Client: The target is a DUF2591 domain-containing protein from Burkholderiales, possibly just one domain of it: MKVAELEGALLDYWVARAEFPDMPERAVALKAIPFSSSWQHGGPIIGRALISVLYGPVDSLTEPGYWTGFIRPSDDEGYDGPTQLVAAMRAYVTSKFGHEVPEVSL

The starting design is a 92-residue minibinder: SEEELKRKFDRALEVYREEGIEAAKEEFERVLEESGYSDEAIEIALKAVDYIRDGEYEEAWKELAKLAHLLGSIEVIVFLAYLFSEVKEAAA

Backbone model:
Amino acid sequence: MKVAELEGALLDYWVARAEFPDMPERAVALKAIPFSSSWQHGGPIIGRALISVLYGPVDSLTEPGYWTGFIRPSDDEGYDGPTQLVAAMRAYVTSKFGHEVPEVSL
Amino acid sequence: SEEELKRKFDRALEVYREEGIEAAKEEFERVLEESGYSDEAIEIALKAVDYIRDGEYEEAWKELAKLAHLLGSIEVIVFLAYLFSEVKEAAA
Repeated sequence: MKVAELEGALLDYWVARAEFPDMPERAVALKAIPFSSSWQHGGPIIGRALISVLYGPVDSLTEPGYWTGFIRPSDDEGYDGPTQLVAAMRAYVTSKFGHEVPEVSL
Repeated sequence: SEEELKRKFDRALEVYREEGIEAAKEEFERVLEESGYSDEAIEIALKAVDYIRDGEYEEAWKELAKLAHLLGSIEVIVFLAYLFSEVKEAAA
């Protein structure tokens, strides 16, 4: 499954796997932590991992924008999302697991 | 500190392994109270333990979600996820 397509509980699960690498498949309940929809939980990750989040690139303010997340110094390209948190969390997961992750049934 | 809290929860998990889930629940409650968690947070957390004990895993996840939205720190949810995993595995 491509990390660029992760959202919701699946994205939150993989963020938790990145944060707690000693919590294997046994801890599927980690999806309960809303990293990608709560600044209280996702914000600290942005700060610790030095994730940059940029608005754009769109040519018009009348078009729906998007956010692109990057992690220095390893970012070749950014990861897009409809919100700052989703973009940042996708970048974080990619930094730990690469561009694709195993399919997981939640 | 977060490290001290993690060590206390690790101890509660050892209590589960040695003495069972009711003893672990008592130790977990003690840690929550001494760490200054609200009555609401403690009630939700202990309810999650009860659901885990009773094999009501979907209900346990719902309580963990409530707790995640209530708390800024994740150490309590991490402990409950470990307990959940161990209880589920032992029941298999």

How does it sit on the target?

Consultant: The predictions cannot place it reliably. All structures and binding effects here are computed, not measured.

Client: What does Ile74Lys/Tyr82Asp do in the binder's fifth helix?

Consultant: Neither original residue has a known partner. The pair is expected to hurt. Placement stays uncertain, so neither new charge can be singled out.

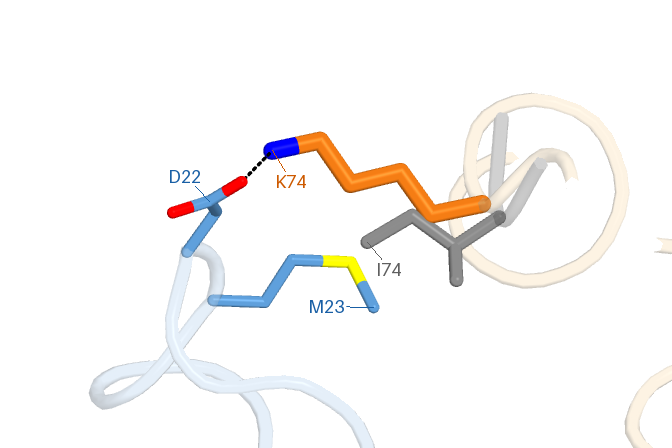
Ile74Lys near target Asp22 and Met23, with the old binder overlaid on the new pose, the old side chain gray, the new orange and target residues blue. Here and below, any dashes link polar atoms that lie close in one sampled model; a bond that most other predictions lack is treated as absent in the text.

Client: And Gly72Pro, in a binder loop?

Consultant: Gly72 has no assignable contacts, and predicted binding is about the same. Proline restricts the backbone, but no clear docking emerges.

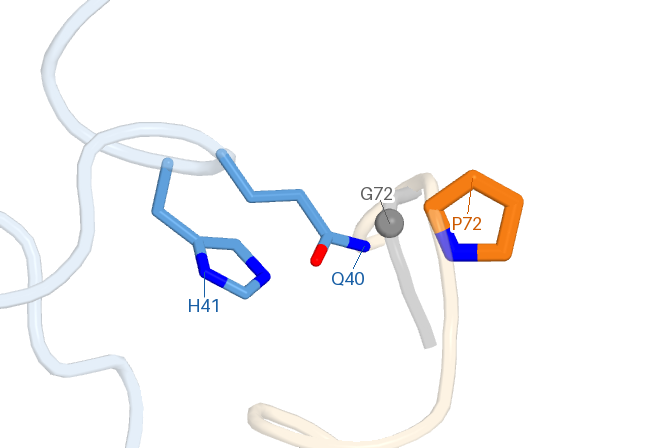
Gly72Pro beside target Gln40 and His41.

Client: What about Ala65Tyr, in the fourth helix?

Consultant: What Ala65 touches is unknown. The modelled interaction gets weaker, with no dependable structure to explain why.

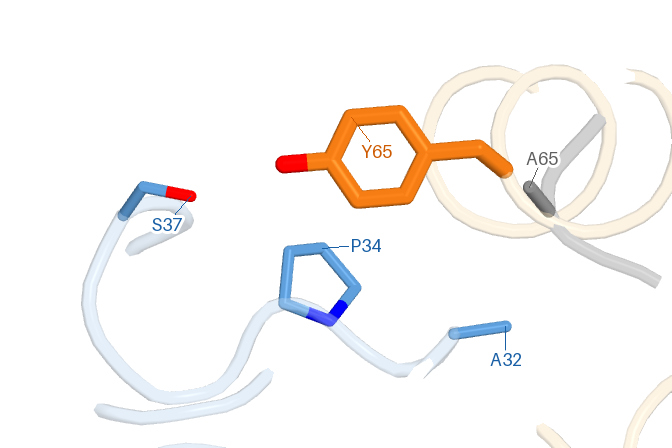
Ala65Tyr with target Ala32, Pro34 and Ser37.

Client: How does Phe84Glu fare, in the fifth helix?

Consultant: Phe84 has no established partner. Trading its ring for a charge leaves predicted binding essentially unchanged and the position unresolved.

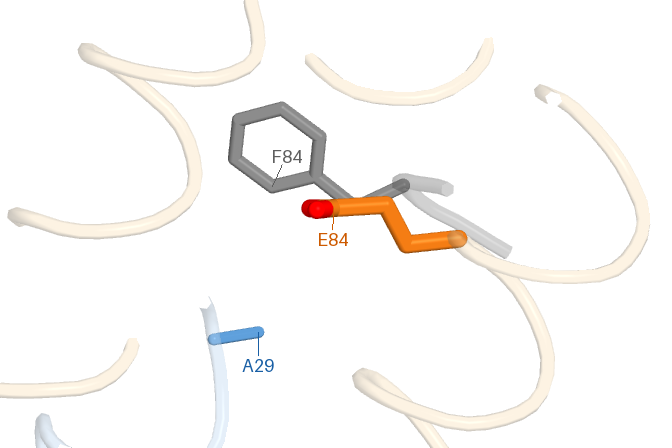
Phe84Glu near target Ala29.

Client: And the candidate with Ala65Leu/Gly72Tyr?

Consultant: Neither small residue has defined contacts. Enlarging both is expected to hurt, though the complex remains too uncertain to suggest a cause.

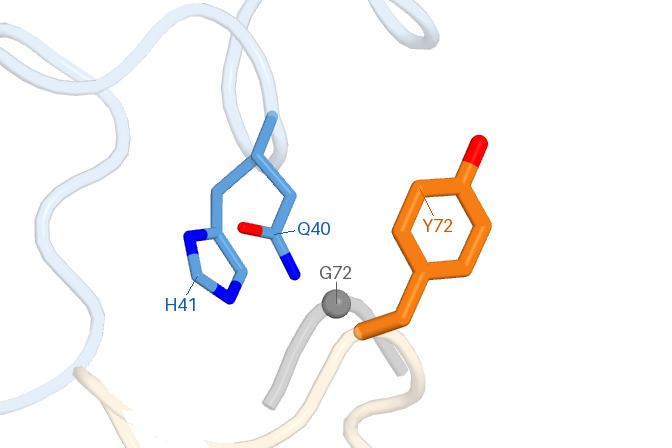
Gly72Tyr with target Gln40 and His41.

Client: What of Ile77Trp/Ser85Leu, both in the fifth helix?

Consultant: Their original partners are also unclear. Predicted binding is weaker, again without trustworthy contacts to interpret. The starting design remains the current lead.

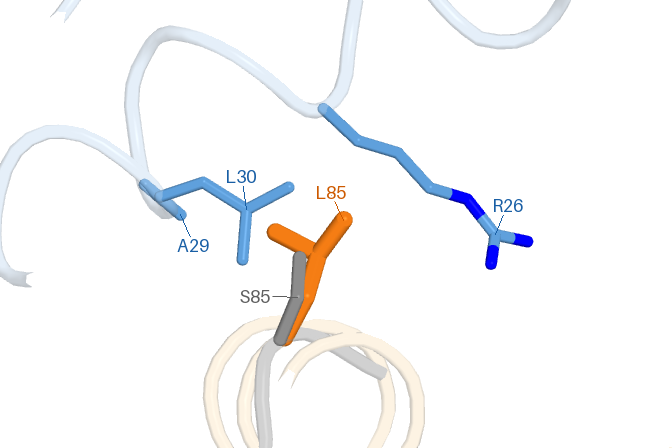
Ser85Leu near target Arg26, Ala29 and Leu30, with the old binder overlaid on the new pose.

Client: And Tyr82Asp alone?

Consultant: Tyr82 has no reliable contacts. The modelled interaction gets far stronger, making this the current lead. The binder now has a defined position, with Asp82 forming a salt bridge to Arg26 on a target helix. That charge pair probably anchors it. The earlier candidate containing Asp82 differs only by Ile74Lys, so that lysine appears to cancel the benefit.

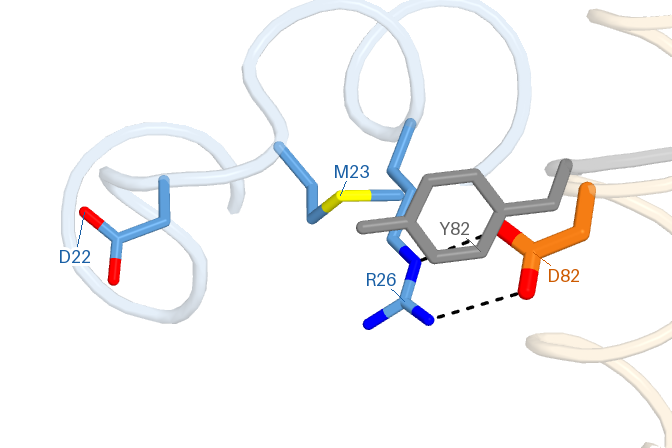
Tyr82Asp with target Asp22, Met23 and Arg26.

Client: Keeping Asp82, what does Glu58Leu do?

Consultant: Glu58, in the binder's fourth helix, makes no consistent target contact. Predicted binding is far weaker, and the docking becomes uncertain. Contacts do not explain this; the glutamate may support the binder's own fold or charge balance.

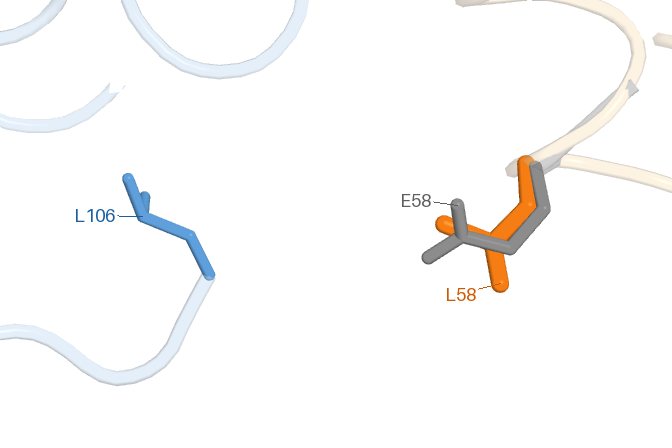
Glu58Leu overlaid on the earlier pose, with target Leu106.

Client: What about Trp61Thr/Ala68Asn, along the same helix?

Consultant: Trp61 rests against target Lys31 and Ala32. Ala68 sits against target Ile33, and its backbone hydrogen-bonds to target His41. The pair is expected to hurt greatly. The binder loses its clear placement, perhaps because asparagine fits poorly against Ile33, though either mutation could contribute.

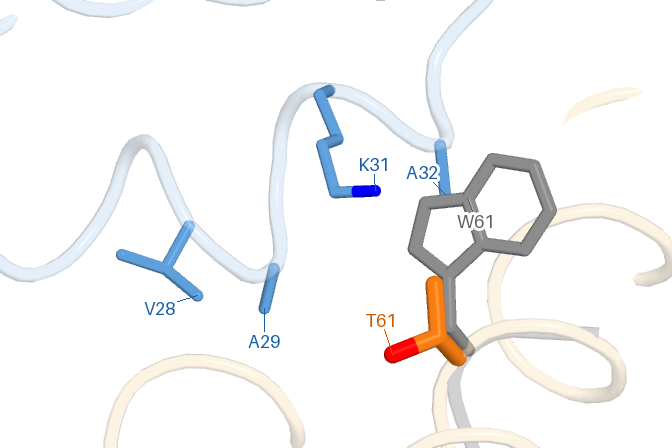
Trp61Thr overlaid on the earlier pose, with target Val28, Ala29, Lys31 and Ala32.

Client: And Trp61Leu/Ala68Trp?

Consultant: The same contacts are involved: target Lys31 and Ala32 for Trp61, Ile33 and His41 for Ala68. The modelled interaction gets far weaker, with no settled arrangement. Both candidates enlarge Ala68, which suggests crowding, but both also remove Trp61.

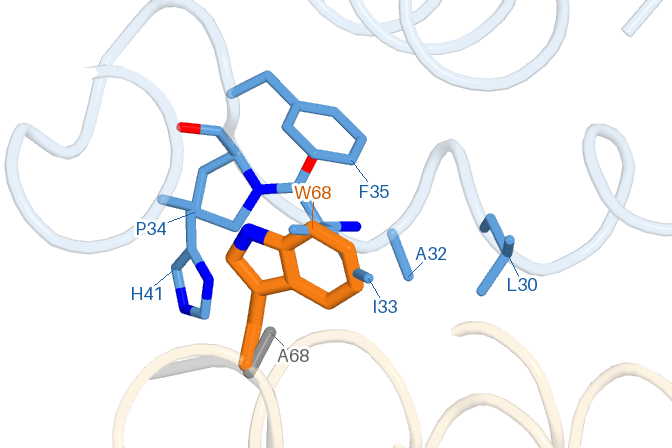
Ala68Trp overlaid on the earlier pose, with target Leu30, Ala32, Ile33, Pro34, Phe35 and His41.

Client: What does the neighboring mutation His69Asn do?

Consultant: His69 only grazes target Pro34. Predicted binding holds about level, and the current lead keeps histidine. Asparagine brushes the same proline, so this contact probably contributes little.

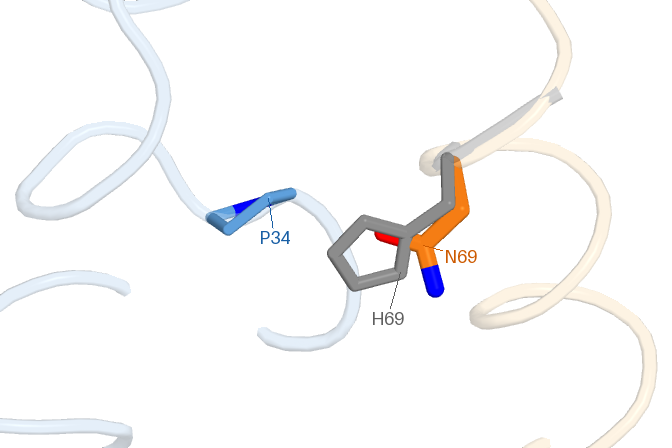
His69Asn beside target Pro34.

Client: How about Ile77Val?

Consultant: Ile77 presses against Ile33 in a target loop. Predicted binding is much weaker, and the binder can no longer be placed reliably. Valine is just one carbon smaller, which suggests that this hydrophobic contact needs isoleucine's reach.

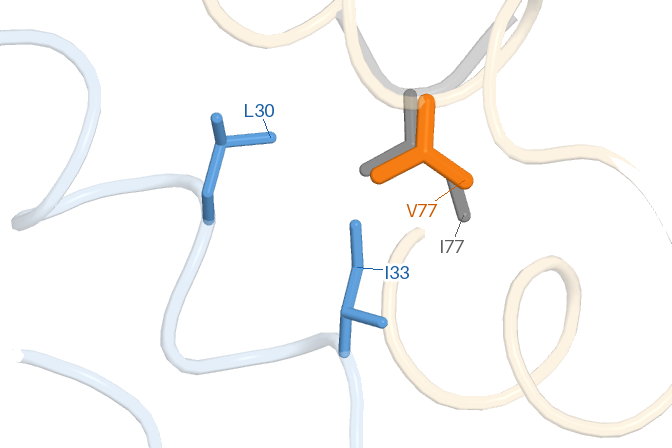
Ile77Val with target Leu30 and Ile33.

Client: And Trp61Asp/Ser85Glu?

Consultant: Trp61 lies against target Lys31 and Ala32, and Ser85 against target Glu25. The pair is expected to help, and both mutations join the current lead. Asp61 forms a salt bridge with Lys31, while Glu85 still meets Glu25. The bridge is a plausible reason, although the two effects cannot be separated.

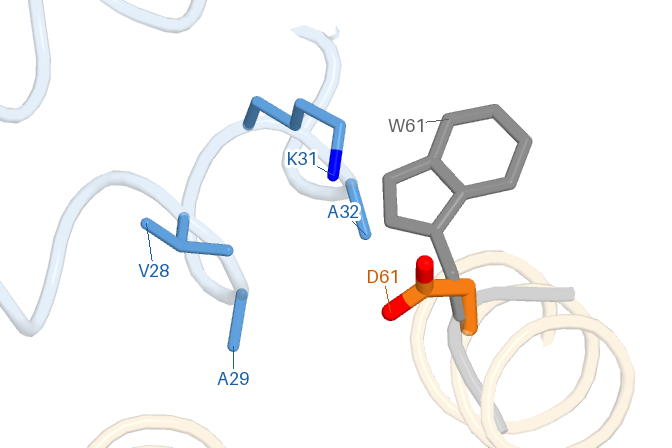
Trp61Asp with target Val28, Ala29, Lys31 and Ala32.

Client: From there, what about Ala68Arg/Leu71Tyr?

Consultant: Ala68 nestles against target Ile33, and both it and the binder's loop residue Leu71 make backbone hydrogen bonds to target His41. The modelled interaction gets much weaker, leaving the docking unresolved. Crowding at position 68 again fits, though Tyr71 may share the blame.

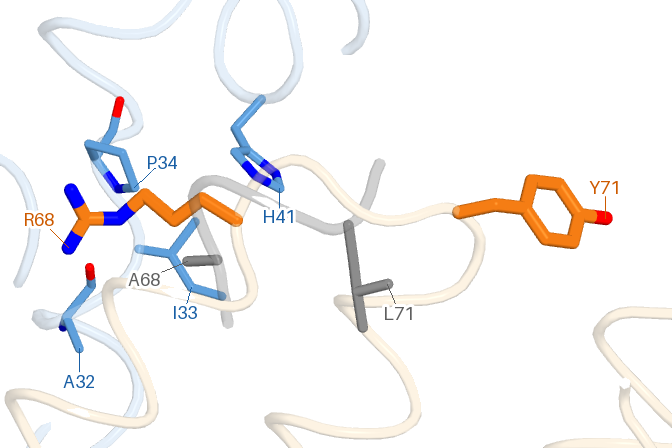
Ala68Arg/Leu71Tyr overlaid on the earlier pose, with target Ala32, Ile33, Pro34 and His41.

Client: How does Gly72Gln fare?

Consultant: Gly72 only skims target Gln40 and His41. Predicted binding is stronger, so Gln72 enters the current lead. It lies against Gln40, and binder Leu71 gains a backbone hydrogen bond to that residue. A flexible polar side chain probably suits this polar target loop, adding contact that glycine cannot.

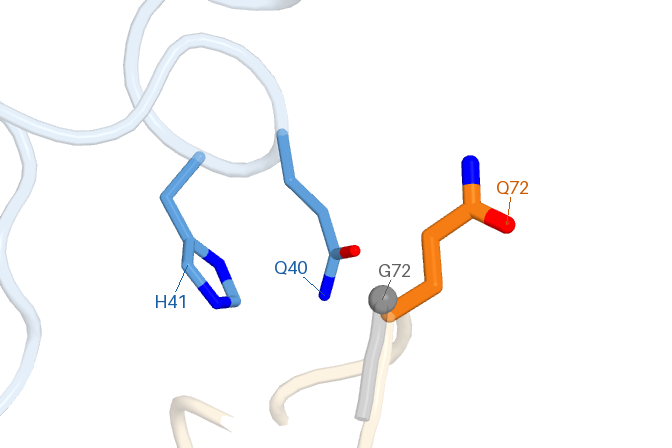
Gly72Gln beside target Gln40 and His41.

Client: What about Ile74Thr/Phe84Gln?

Consultant: Ile74 touches target Phe20 and Ile33, while Phe84 scarcely reaches target Ala29. The pair is expected to hurt. Thr74 keeps Ile33 but loses Phe20, and Gln84 stays marginal. Lost hydrophobic contact at 74 is the likelier cause, consistent with Ile74Lys, though this candidate does not isolate it.

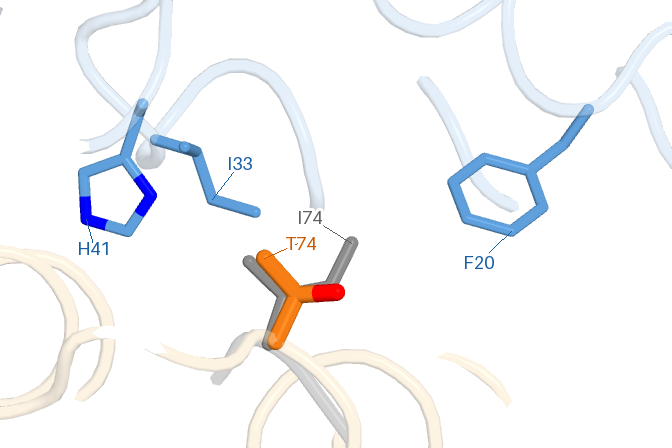
Ile74Thr with target Phe20, Ile33 and His41.

Client: And Asp61Ile/Glu85Tyr?

Consultant: Asp61 has its salt bridge to target Lys31, and Glu85 adjoins target Glu25. The modelled interaction gets stronger, and this becomes the current lead. Ile61 fits against target Lys31 and Ala32, and Tyr85 against Glu25. Binder Phe84 now settles onto target Val28 and Ala29, while binder Ile77 loses touch with target Leu30. Added nonpolar contact and removal of a negative charge beside Glu25 may outweigh the lost bridge, but neither mutation can take sole credit.

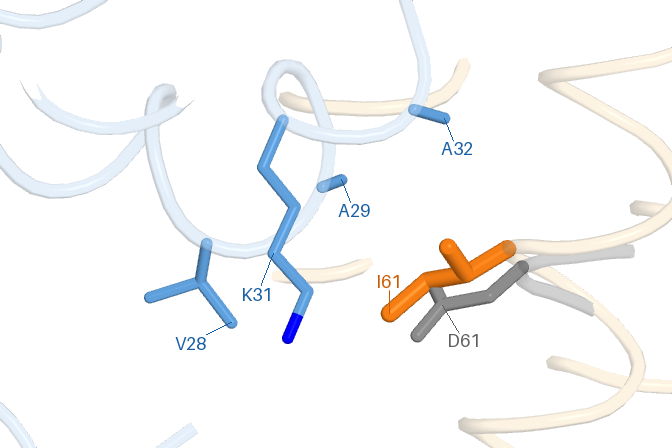
Asp61Ile with target Val28, Ala29, Lys31 and Ala32.

Client: Which design comes out best overall?

Consultant: That candidate, which carries Trp61Ile/Gly72Gln/Tyr82Asp/Ser85Tyr relative to the start. Its predicted binding is far stronger than the starting design's, and its interface is confidently modelled. Its sequence is: SEEELKRKFDRALEVYREEGIEAAKEEFERVLEESGYSDEAIEIALKAVDYIRDGEYEEAIKELAKLAHLLQSIEVIVFLADLFYEVKEAAA

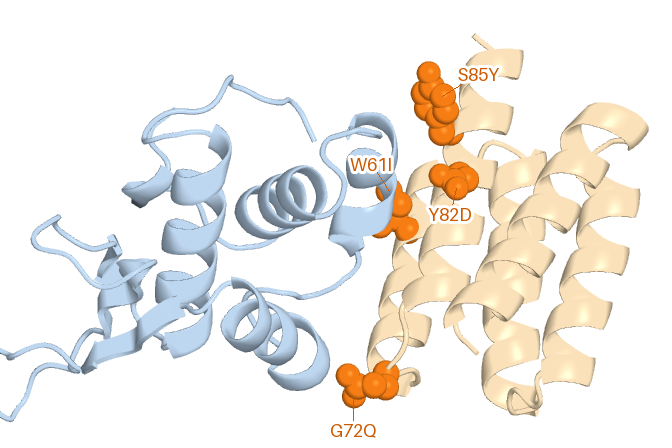
The final complex, with the target pale blue, the binder pale orange and side chains that differ from the start as orange spheres.

Client: So what does this target want from a binder?

Consultant: The predictions favor an aspartate at binder position 82, paired with target Arg26, beside a closely fitted hydrophobic patch. There, binder Ala68, Ile74 and Ile77 surround target Ile33, while binder Ile74, Val78 and Ala81 between them cover target Phe20 and Leu30. Binder Leu64 and Phe84 meet target Ala29.

Around that patch, they favor glutamine at 72 against target Gln40, and isoleucine at 61 together with tyrosine at 85 along the target helix. Position 61 accepts quite different side chains, and 69 takes histidine or asparagine about equally.

They argue against shortening Ile77, putting lysine at 74, or swapping Glu58 for leucine, despite its lack of steady target contact. Judging from paired mutations only, they also favor avoiding threonine at 74 and keeping position 68 small.